# Fitting a nanobody to a charged helical surface on YtxJ

How does a binder grip a surface that water already serves well? This site on YtxJ, a bacillithiol system protein from Bacillaceae, is largely helical and rich in charged and amide side chains. Any polar group that a binder buries gives up water and needs a partner in return.

Target sequence: MIELKELQSNEELEQVWENSQQNPVLLFKHSTTCPISAGAFKQYQSFLEASDENLDGYIVKVIESKDISNQIAAETNVKHESPQIFLIKDKEVLWHTSHSKITAESISRELKNA

Starting nanobody (VHH): QVQLQESGGGLVQPGGSLRLSCAASGDTSNIFAMGWYRQAPGHQRELVAVKFLIARPEYTESVKGRFTISRDNARKMVYLQMNSLKPEDTAVYYCNAEKYYNVGGDLVTEDYWGQGTQVTVSS

A model of the two together, with the target as the first chain:
């Protein structure tokens, strides 16, 4: 089981980038008012609950923390979407996807390919 | 608000190497990308290489395998190692930095440019 952590400051995001050099990072952009985001978030939670991998799991609420969401888009050069998930390692985006493509299966598959 | 200072240009023979350096100073907060562009006489300025903070480097096709961009984010430096230089690489090379701003919840970006450094590849 991997603990999910919410990012609430730019400094926390900077630490996530640094931590990606130690362990792979999953970073999820969540819209708390969107049913598609709720469905994708359940898939992400299901993966985290079932996994014993050595990785770090994060969430950003895109409406409540819009400045952090914007920072992610700028620093990764990946267009903002919601919901959206990133797999990051060594300060590089290895994979990202959005909406209904976010499943526990797709996350597991991309981690094996990392 | 950001000043960029290039160095390392010059005259070199075909097949030679040069290393360009660019230092950013001033208000360097929120710089999310640094890179190199070039402009040959009679041509438009074109991207050579760019490094976003959390992304693999990107290169224009004609320099892949010959040029390597690297960044030292702590020192606000970007470098371009240019190997196997060809006459068609002759150009003024410009350092670029991009900053982001959050304005009313919108992402706004702004480019900053150096003065350019001449690279001449001639026998």
């Amino acid at each position: 089981m991997i603990e999910l952590k919410e990012l609430q400051s730019n400094e926390e995001l900077e630490q996530v980038w640094e931590n990606s050099q130690q362990n792979p990072v999953l970073l999820f952009k969540h819209s708390t008012t969107c049913p598609i985001s709720a469905g994708a978030f359940k898939q992400y939670q299901s993966f985290l609950e079932a996994s014993d991998e050595n990785l770090d799991g994060y969430i950003v609420k895109v409406i409540e923390s819009k400045d952090i969401s914007n920072q992610i888009a700028a620093e990764t050069n990946v267009k903002h979407e919601s919901p959206q998930i990133f797999l990051i390692k060594d300060k590089e985006v290895l994979w990202h996807t959005s909406h209904s493509k976010i499943t526990a299966e797709s996350i597991s598959r991309e981690l094996k390919n990392a | 608000q950001v000043q960029l200072q290039e160095s390392g240009g010059g005259l070199v023979q075909p097949g030679g190497s040069l290393r360009l350096s660019c230092a950013a100073s001033g208000d360097t907060s929120n710089i999310f990308a640094m890179g190199w562009y070039r402009q040959a006489p009679g041509h438009q300025r074109e991207l050579v290489a760019v490094k976003f903070l959390i992304a693999r480097p990107e290169y224009t096709e004609s320099v892949k395998g010959r040029f390597t961009i690297s960044r030292d984010n702590a020192r606000k430096m970007v470098y371009l190692q240019m190997n196997s230089l060809k006459p068609e690489d002759t150009a003024v090379y410009y350092c670029n930095a991009e900053k982001y701003y959050n304005v009313g919840g919108d992402l706004v970006t702004e480019d900053y440019w150096g003065q350019g450094t001449q690279v001449t590849v001639s026998s």

Structures and effects on binding all come from computational modelling, not from measurement. Residues are numbered sequentially along each chain, without an antibody numbering scheme.

At the start, the binder's CDR1 lies against target A74 and E75. CDR2 reaches from target E75 to W17 and E92, while CDR3 follows the helix from K66 to E75. Every mutation is in the binder, and each mutant is compared with the parent sequence, the best design up to that point.

## R56->L/G105->P

What happens with leucine at 56 in CDR2 and proline at 105 in CDR3?

Prediction: The mutant scores far below the parent sequence, with no reliable docked structure. In the parent, R56 forms a salt bridge with target E92, and the G105 backbone hydrogen-bonds to target K66 and N70. Leucine has no charge and proline restricts the backbone, so either could be responsible.

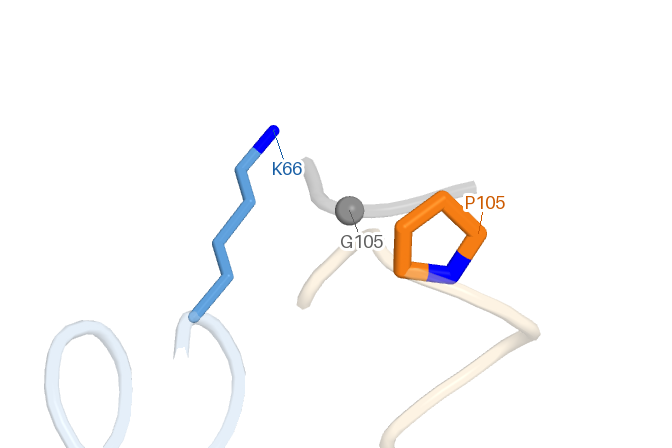
G105->P near target K66, with the old side chain in gray, the new in orange and the target in blue. These views use one predicted model apiece and draw its polar contacts as dashes; the text goes by what most predictions agree on, which may be fewer bonds.

## L53->F/R56->K

How does CDR2 take phenylalanine at 53 and lysine at 56?

Prediction: The two designs score about level. L53 packs against target E75, whereas F53 only grazes E75 and K91. K56 still rests on target E92 but lacks the salt bridge, and G105 loses its bond to target K66. These losses have little net cost, so the parent stays.

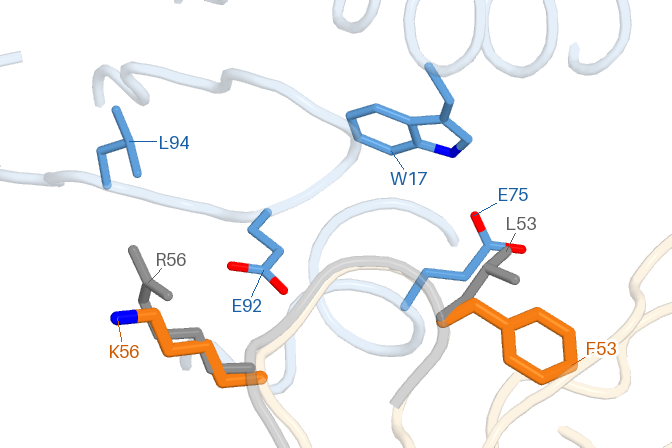
L53->F/R56->K with target W17, E75, E92 and L94.

## F52->P

What does proline do at 52 in CDR2?

Prediction: Predicted affinity is much lower, and no convincing complex emerges. F52 lies against N77 in a target loop. Proline removes that ring and may also distort the start of CDR2.

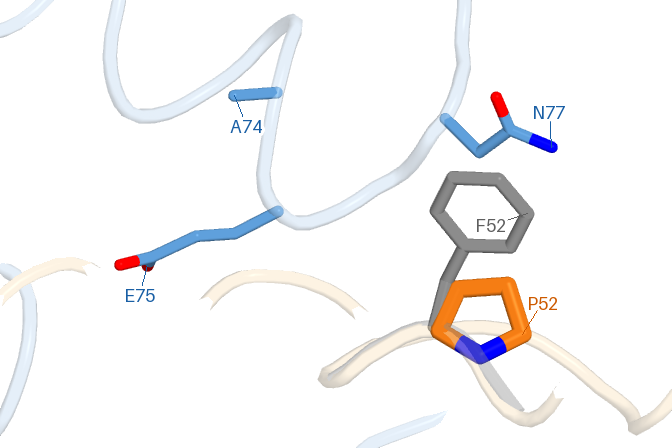
F52->P with target A74, E75 and N77.

## L53->K

What if position 53 carries a positive charge?

Prediction: The mutant comes out ahead and becomes the parent sequence. Lysine keeps leucine's packing against target E75 and adds salt bridges to target E14 and E75. Its long chain and charged tip apparently suit this acidic patch, outweighing the loss of the bond from G105 to target K66.

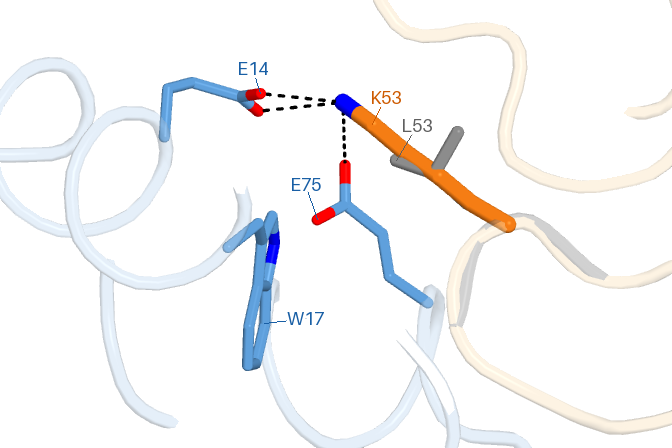
L53->K with target E14, W17 and E75.

## E58->Q/V103->G

What follows from an amide at 58 in CDR2 and glycine at 103 in CDR3?

Prediction: Predicted affinity is higher, and both mutations are carried forward. E58 hydrogen-bonds to target N77, which Q58 hardly reaches. V103 has no lasting contact, but the backbones of G103 and G104 both hydrogen-bond to target D67. Binder D106 gains a salt bridge with target K66, while N102 loses its bond to target N70.

Glycine may let the loop settle against the helix, and removing a negative charge may help near an acidic surface. This mutant cannot separate those effects.

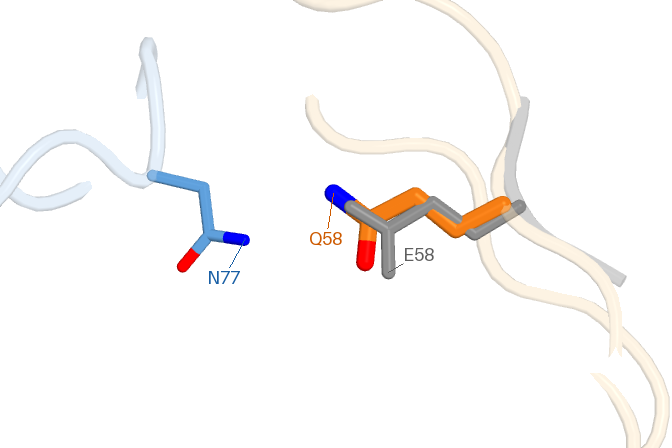
E58->Q beside target N77.

## I54->P

How does proline fare at 54 in CDR2?

Prediction: It falls far behind, without a dependable binding pose. I54 packs among target W17, E75, T76, K91 and E92, and its backbone hydrogen-bonds to that of E75. Proline lacks both the branched side chain and the backbone NH, so it probably disrupts packing and bonding together.

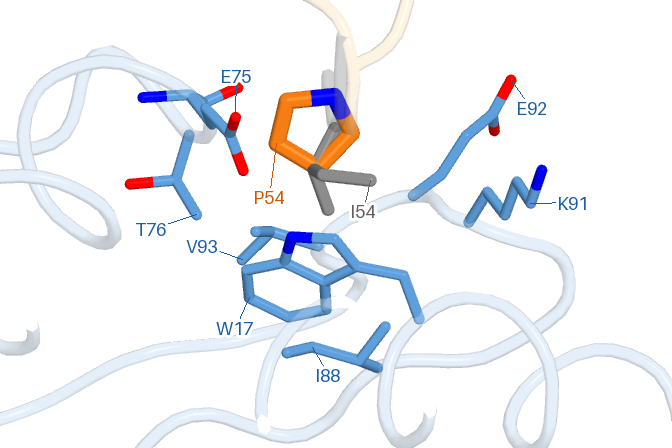
I54->P, laid onto the parent's pose, with target W17, E75, T76, K91 and E92.

## A55->S/G103->A

Do small additions matter, a hydroxyl at 55 and a methyl at 103?

Prediction: This mutant scores below the parent sequence and is dropped. S55, like alanine, only brushes target T76, K91 and E92. The backbones at 103 and 104 release target D67, while N102 regains target N70 and G105 regains target K66. The loop thus resembles its earlier valine form, suggesting a need for glycine, though serine may share the blame.

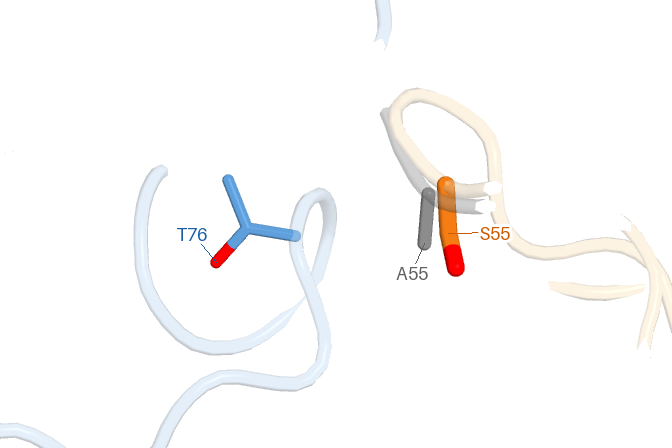
A55->S beside target T76.

## F52->H/N102->L

What about a polar ring at 52 and a nonpolar side chain at 102 in CDR3?

Prediction: The result is about even, and the parent stays. H52 keeps phenylalanine's packing on target N77 and adds a hydrogen bond to it. L102 rests on target D67 as asparagine does, and binder Y100 gains a hydrogen bond to target E75. The extra bonds bring no clear advantage, perhaps because they merely replace bonds to water.

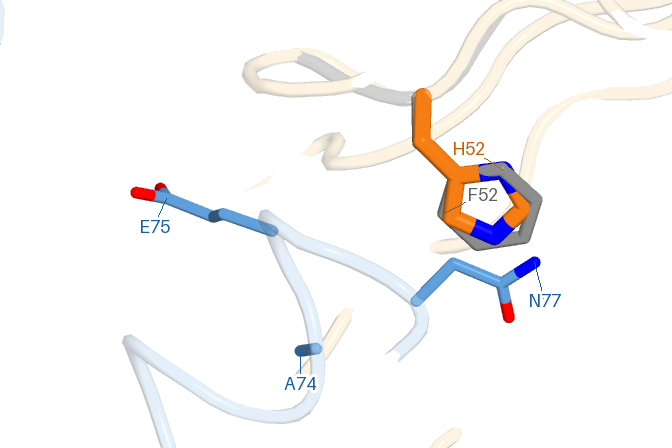
F52->H with target A74, E75 and N77.

## D106->E

What does a longer acid do at 106 in CDR3?

Prediction: Predicted affinity is essentially unchanged, so aspartate remains. D106 forms a salt bridge with target K66, whereas E106 only skims K66 and N70. That bridge seems to contribute little.

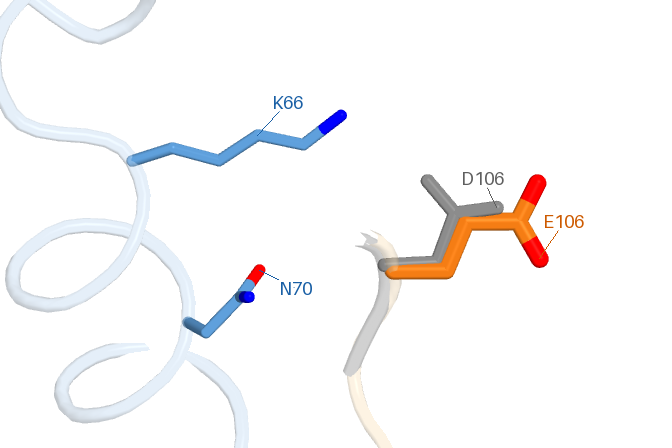
D106->E with target K66 and N70.

## Y100->D/G105->P

How does CDR3 respond to aspartate at 100 and proline at 105?

Prediction: The pair scores far below the parent, and its placement on the target is uncertain. Y100 covers target Q71, A74 and E75 and hydrogen-bonds to Q71, while the G105 backbone bonds to target N70. Aspartate would put a like charge near E75, and proline could bend the loop away. Neither is tested alone.

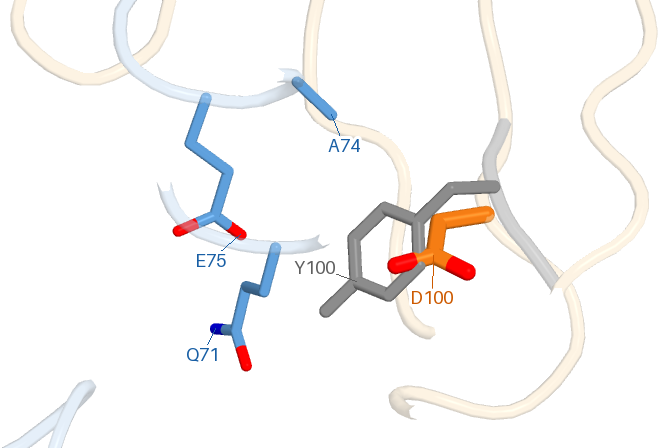
Y100->D, laid onto the parent's pose, with target Q71, A74 and E75.

## F52->H

What does histidine at 52 do by itself?

Prediction: It comes out level and is not kept. H52 packs against target N77 as F52 does, this time without a hydrogen bond. Taken with the proline result, this suggests that either flat ring serves here.

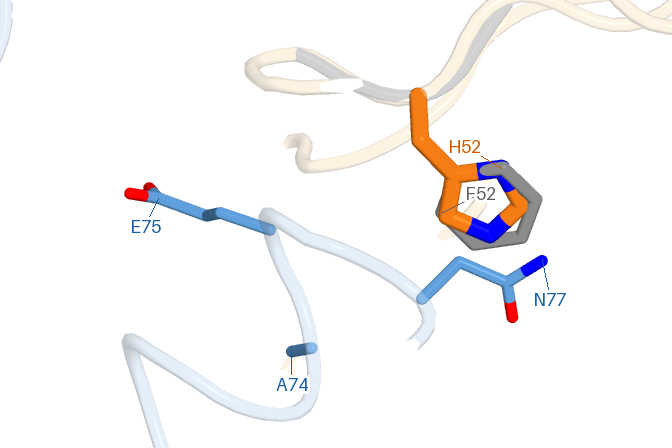
F52->H with target A74, E75 and N77.

## N102->L

And leucine at 102 by itself?

Prediction: The mutant scores about the same, leaving the parent in place. Both side chains lie against target D67, so the amide appears dispensable. The bond from Y100 to target E75 returns, again without evident benefit.

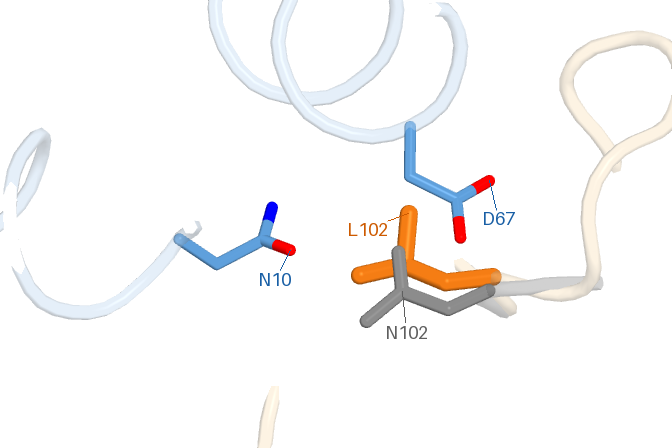
N102->L with target N10 and D67.

## Y100->N

What happens when asparagine replaces the tyrosine at 100?

Prediction: Predicted affinity drops sharply. N100 still hydrogen-bonds to target Q71 but loses the packing on Q71, A74 and E75. G103 and G104 also release target D67, and binder L107 leaves target A74. The hydrogen bond is not enough, and the ring probably both covers the helix and braces CDR3.

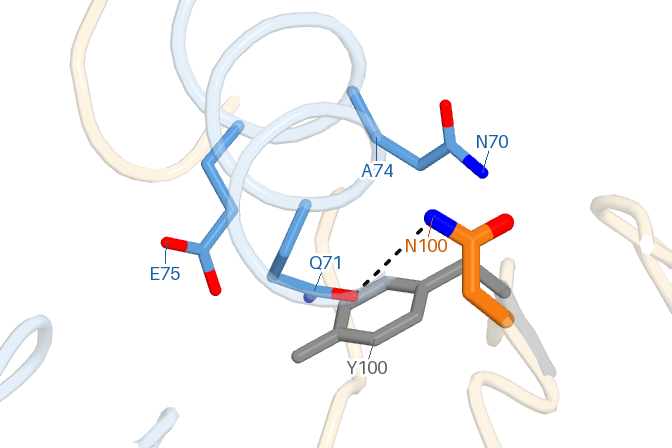
Y100->N with target N70, Q71, A74 and E75.

## K53->R

How does arginine compare with lysine at 53?

Prediction: Neither comes out ahead, so lysine stays. R53 keeps the packing on target E75 and the salt bridges to target E14 and E75, though it also approaches the like charge of target K91. Either long, positive side chain appears suitable.

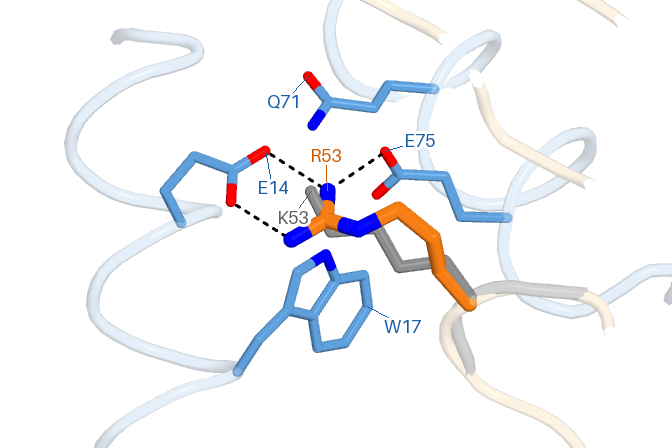
K53->R with target E14, W17, Q71 and E75.

## E98->K

What does reversing the charge at 98, near the base of CDR3, do?

Prediction: The mutant scores above the parent sequence and replaces it. Neither residue touches the target consistently, so contacts do not explain the gain. Longer-range attraction to the acidic site is one possibility.

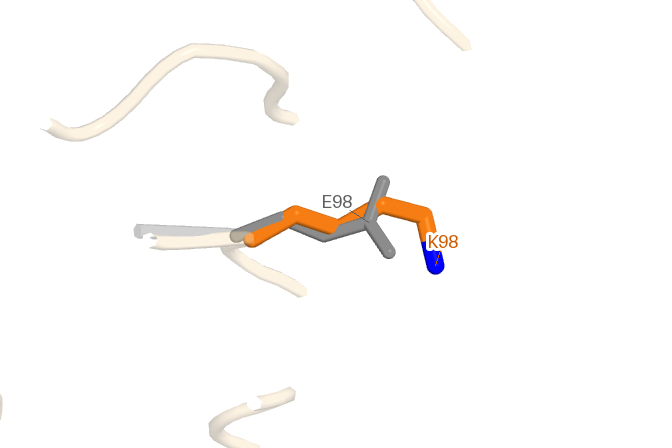
E98->K, with no target residue close enough to be drawn.

## N102->L with K98 present

How does leucine at 102 behave in this new parent?

Prediction: Predicted affinity holds about steady, and asparagine is retained. Leucine takes over the packing against target D67, and Y100 again bonds to target E75.

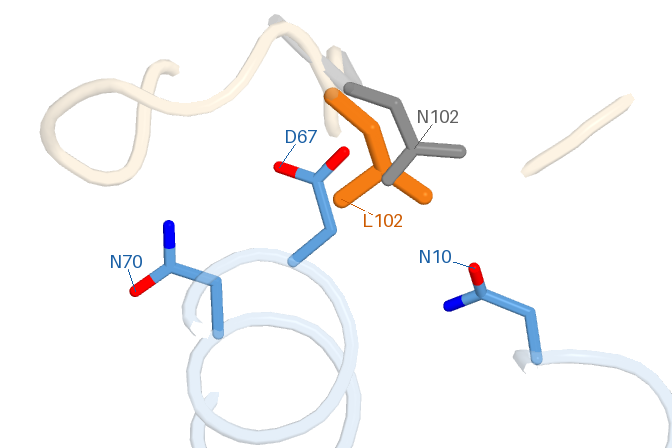
N102->L with target N10, D67 and N70.

## F32->L

What if leucine replaces phenylalanine at 32 in CDR1?

Prediction: The mutant comes out far behind. L32 still packs against target A74 and E75, but binder D106 loses its salt bridge to target K66 and L107 loses its packing on target N70. Since that bridge seems dispensable, the cost may reflect a wider shift in CDR3 once the larger ring is gone.

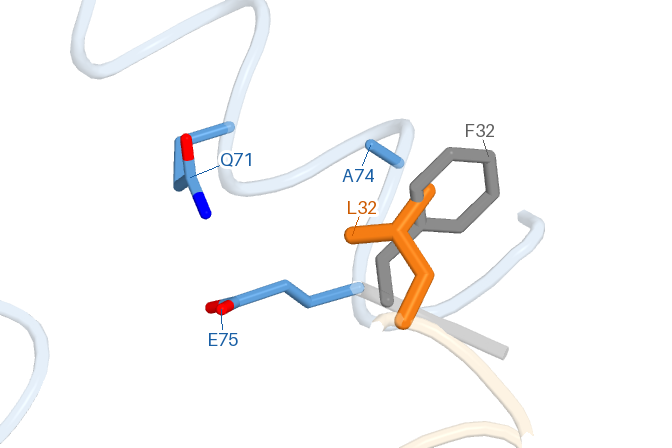
F32->L with target Q71, A74 and E75.

## K53->H/A55->R

What results from histidine at 53 and arginine at 55?

Prediction: Predicted affinity is far lower, and the parent stands. H53 still touches target E75, but the salt bridges to E14 and E75 disappear. R55 hydrogen-bonds to the backbone of target T76 and N77, where alanine makes only glancing contact. Histidine, shorter and mostly neutral, probably cannot replace lysine, although arginine's bulk may also hurt.

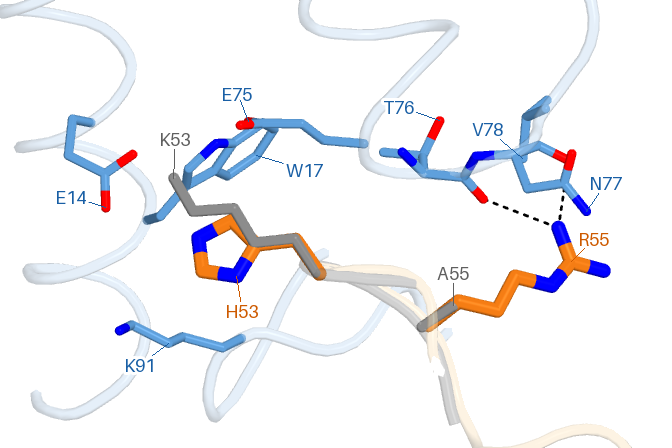
K53->H/A55->R with target E14, W17, E75, T76, N77 and K91.

## The overall best design

The best design carries L53->K/E58->Q/E98->K/V103->G. It scores far above the starting nanobody, and its interface is predicted with confidence.

Final sequence: QVQLQESGGGLVQPGGSLRLSCAASGDTSNIFAMGWYRQAPGHQRELVAVKFKIARPQYTESVKGRFTISRDNARKMVYLQMNSLKPEDTAVYYCNAKKYYNGGGDLVTEDYWGQGTQVTVSS

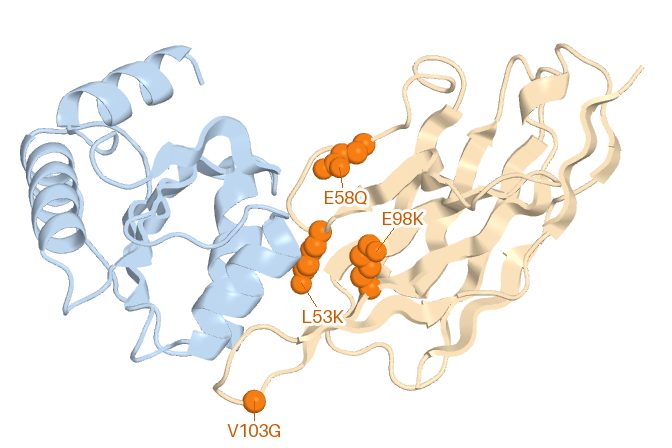
The final complex, with the target in pale blue, the binder in pale orange and the changed side chains as orange spheres.

## What does this target want from a binder?

The predictions favor aromatic rings at binder positions 32 and 100, covering the helix around target A74 and E75, and a ring at 52 against target N77. They favor isoleucine over proline at 54, where the side chain packs beside target W17 and the backbone pairs with target E75. Position 53 does best with lysine or arginine facing target E14 and E75.

The preferred CDR3 has glycines at 103 to 105, offering backbone bonds to target D67 and N70, with L107 against target N70 and A74. Lysine is favored over glutamate at 98, despite making no steady contact. Positions 102 and 106 tolerate the alternatives tried.

The models argue against proline at 52 or 54 and against shrinking the rings at 32 or 100. Proline at 105, leucine at 56, larger residues at 55 and alanine at 103 also warrant caution, though each appears only alongside another mutation.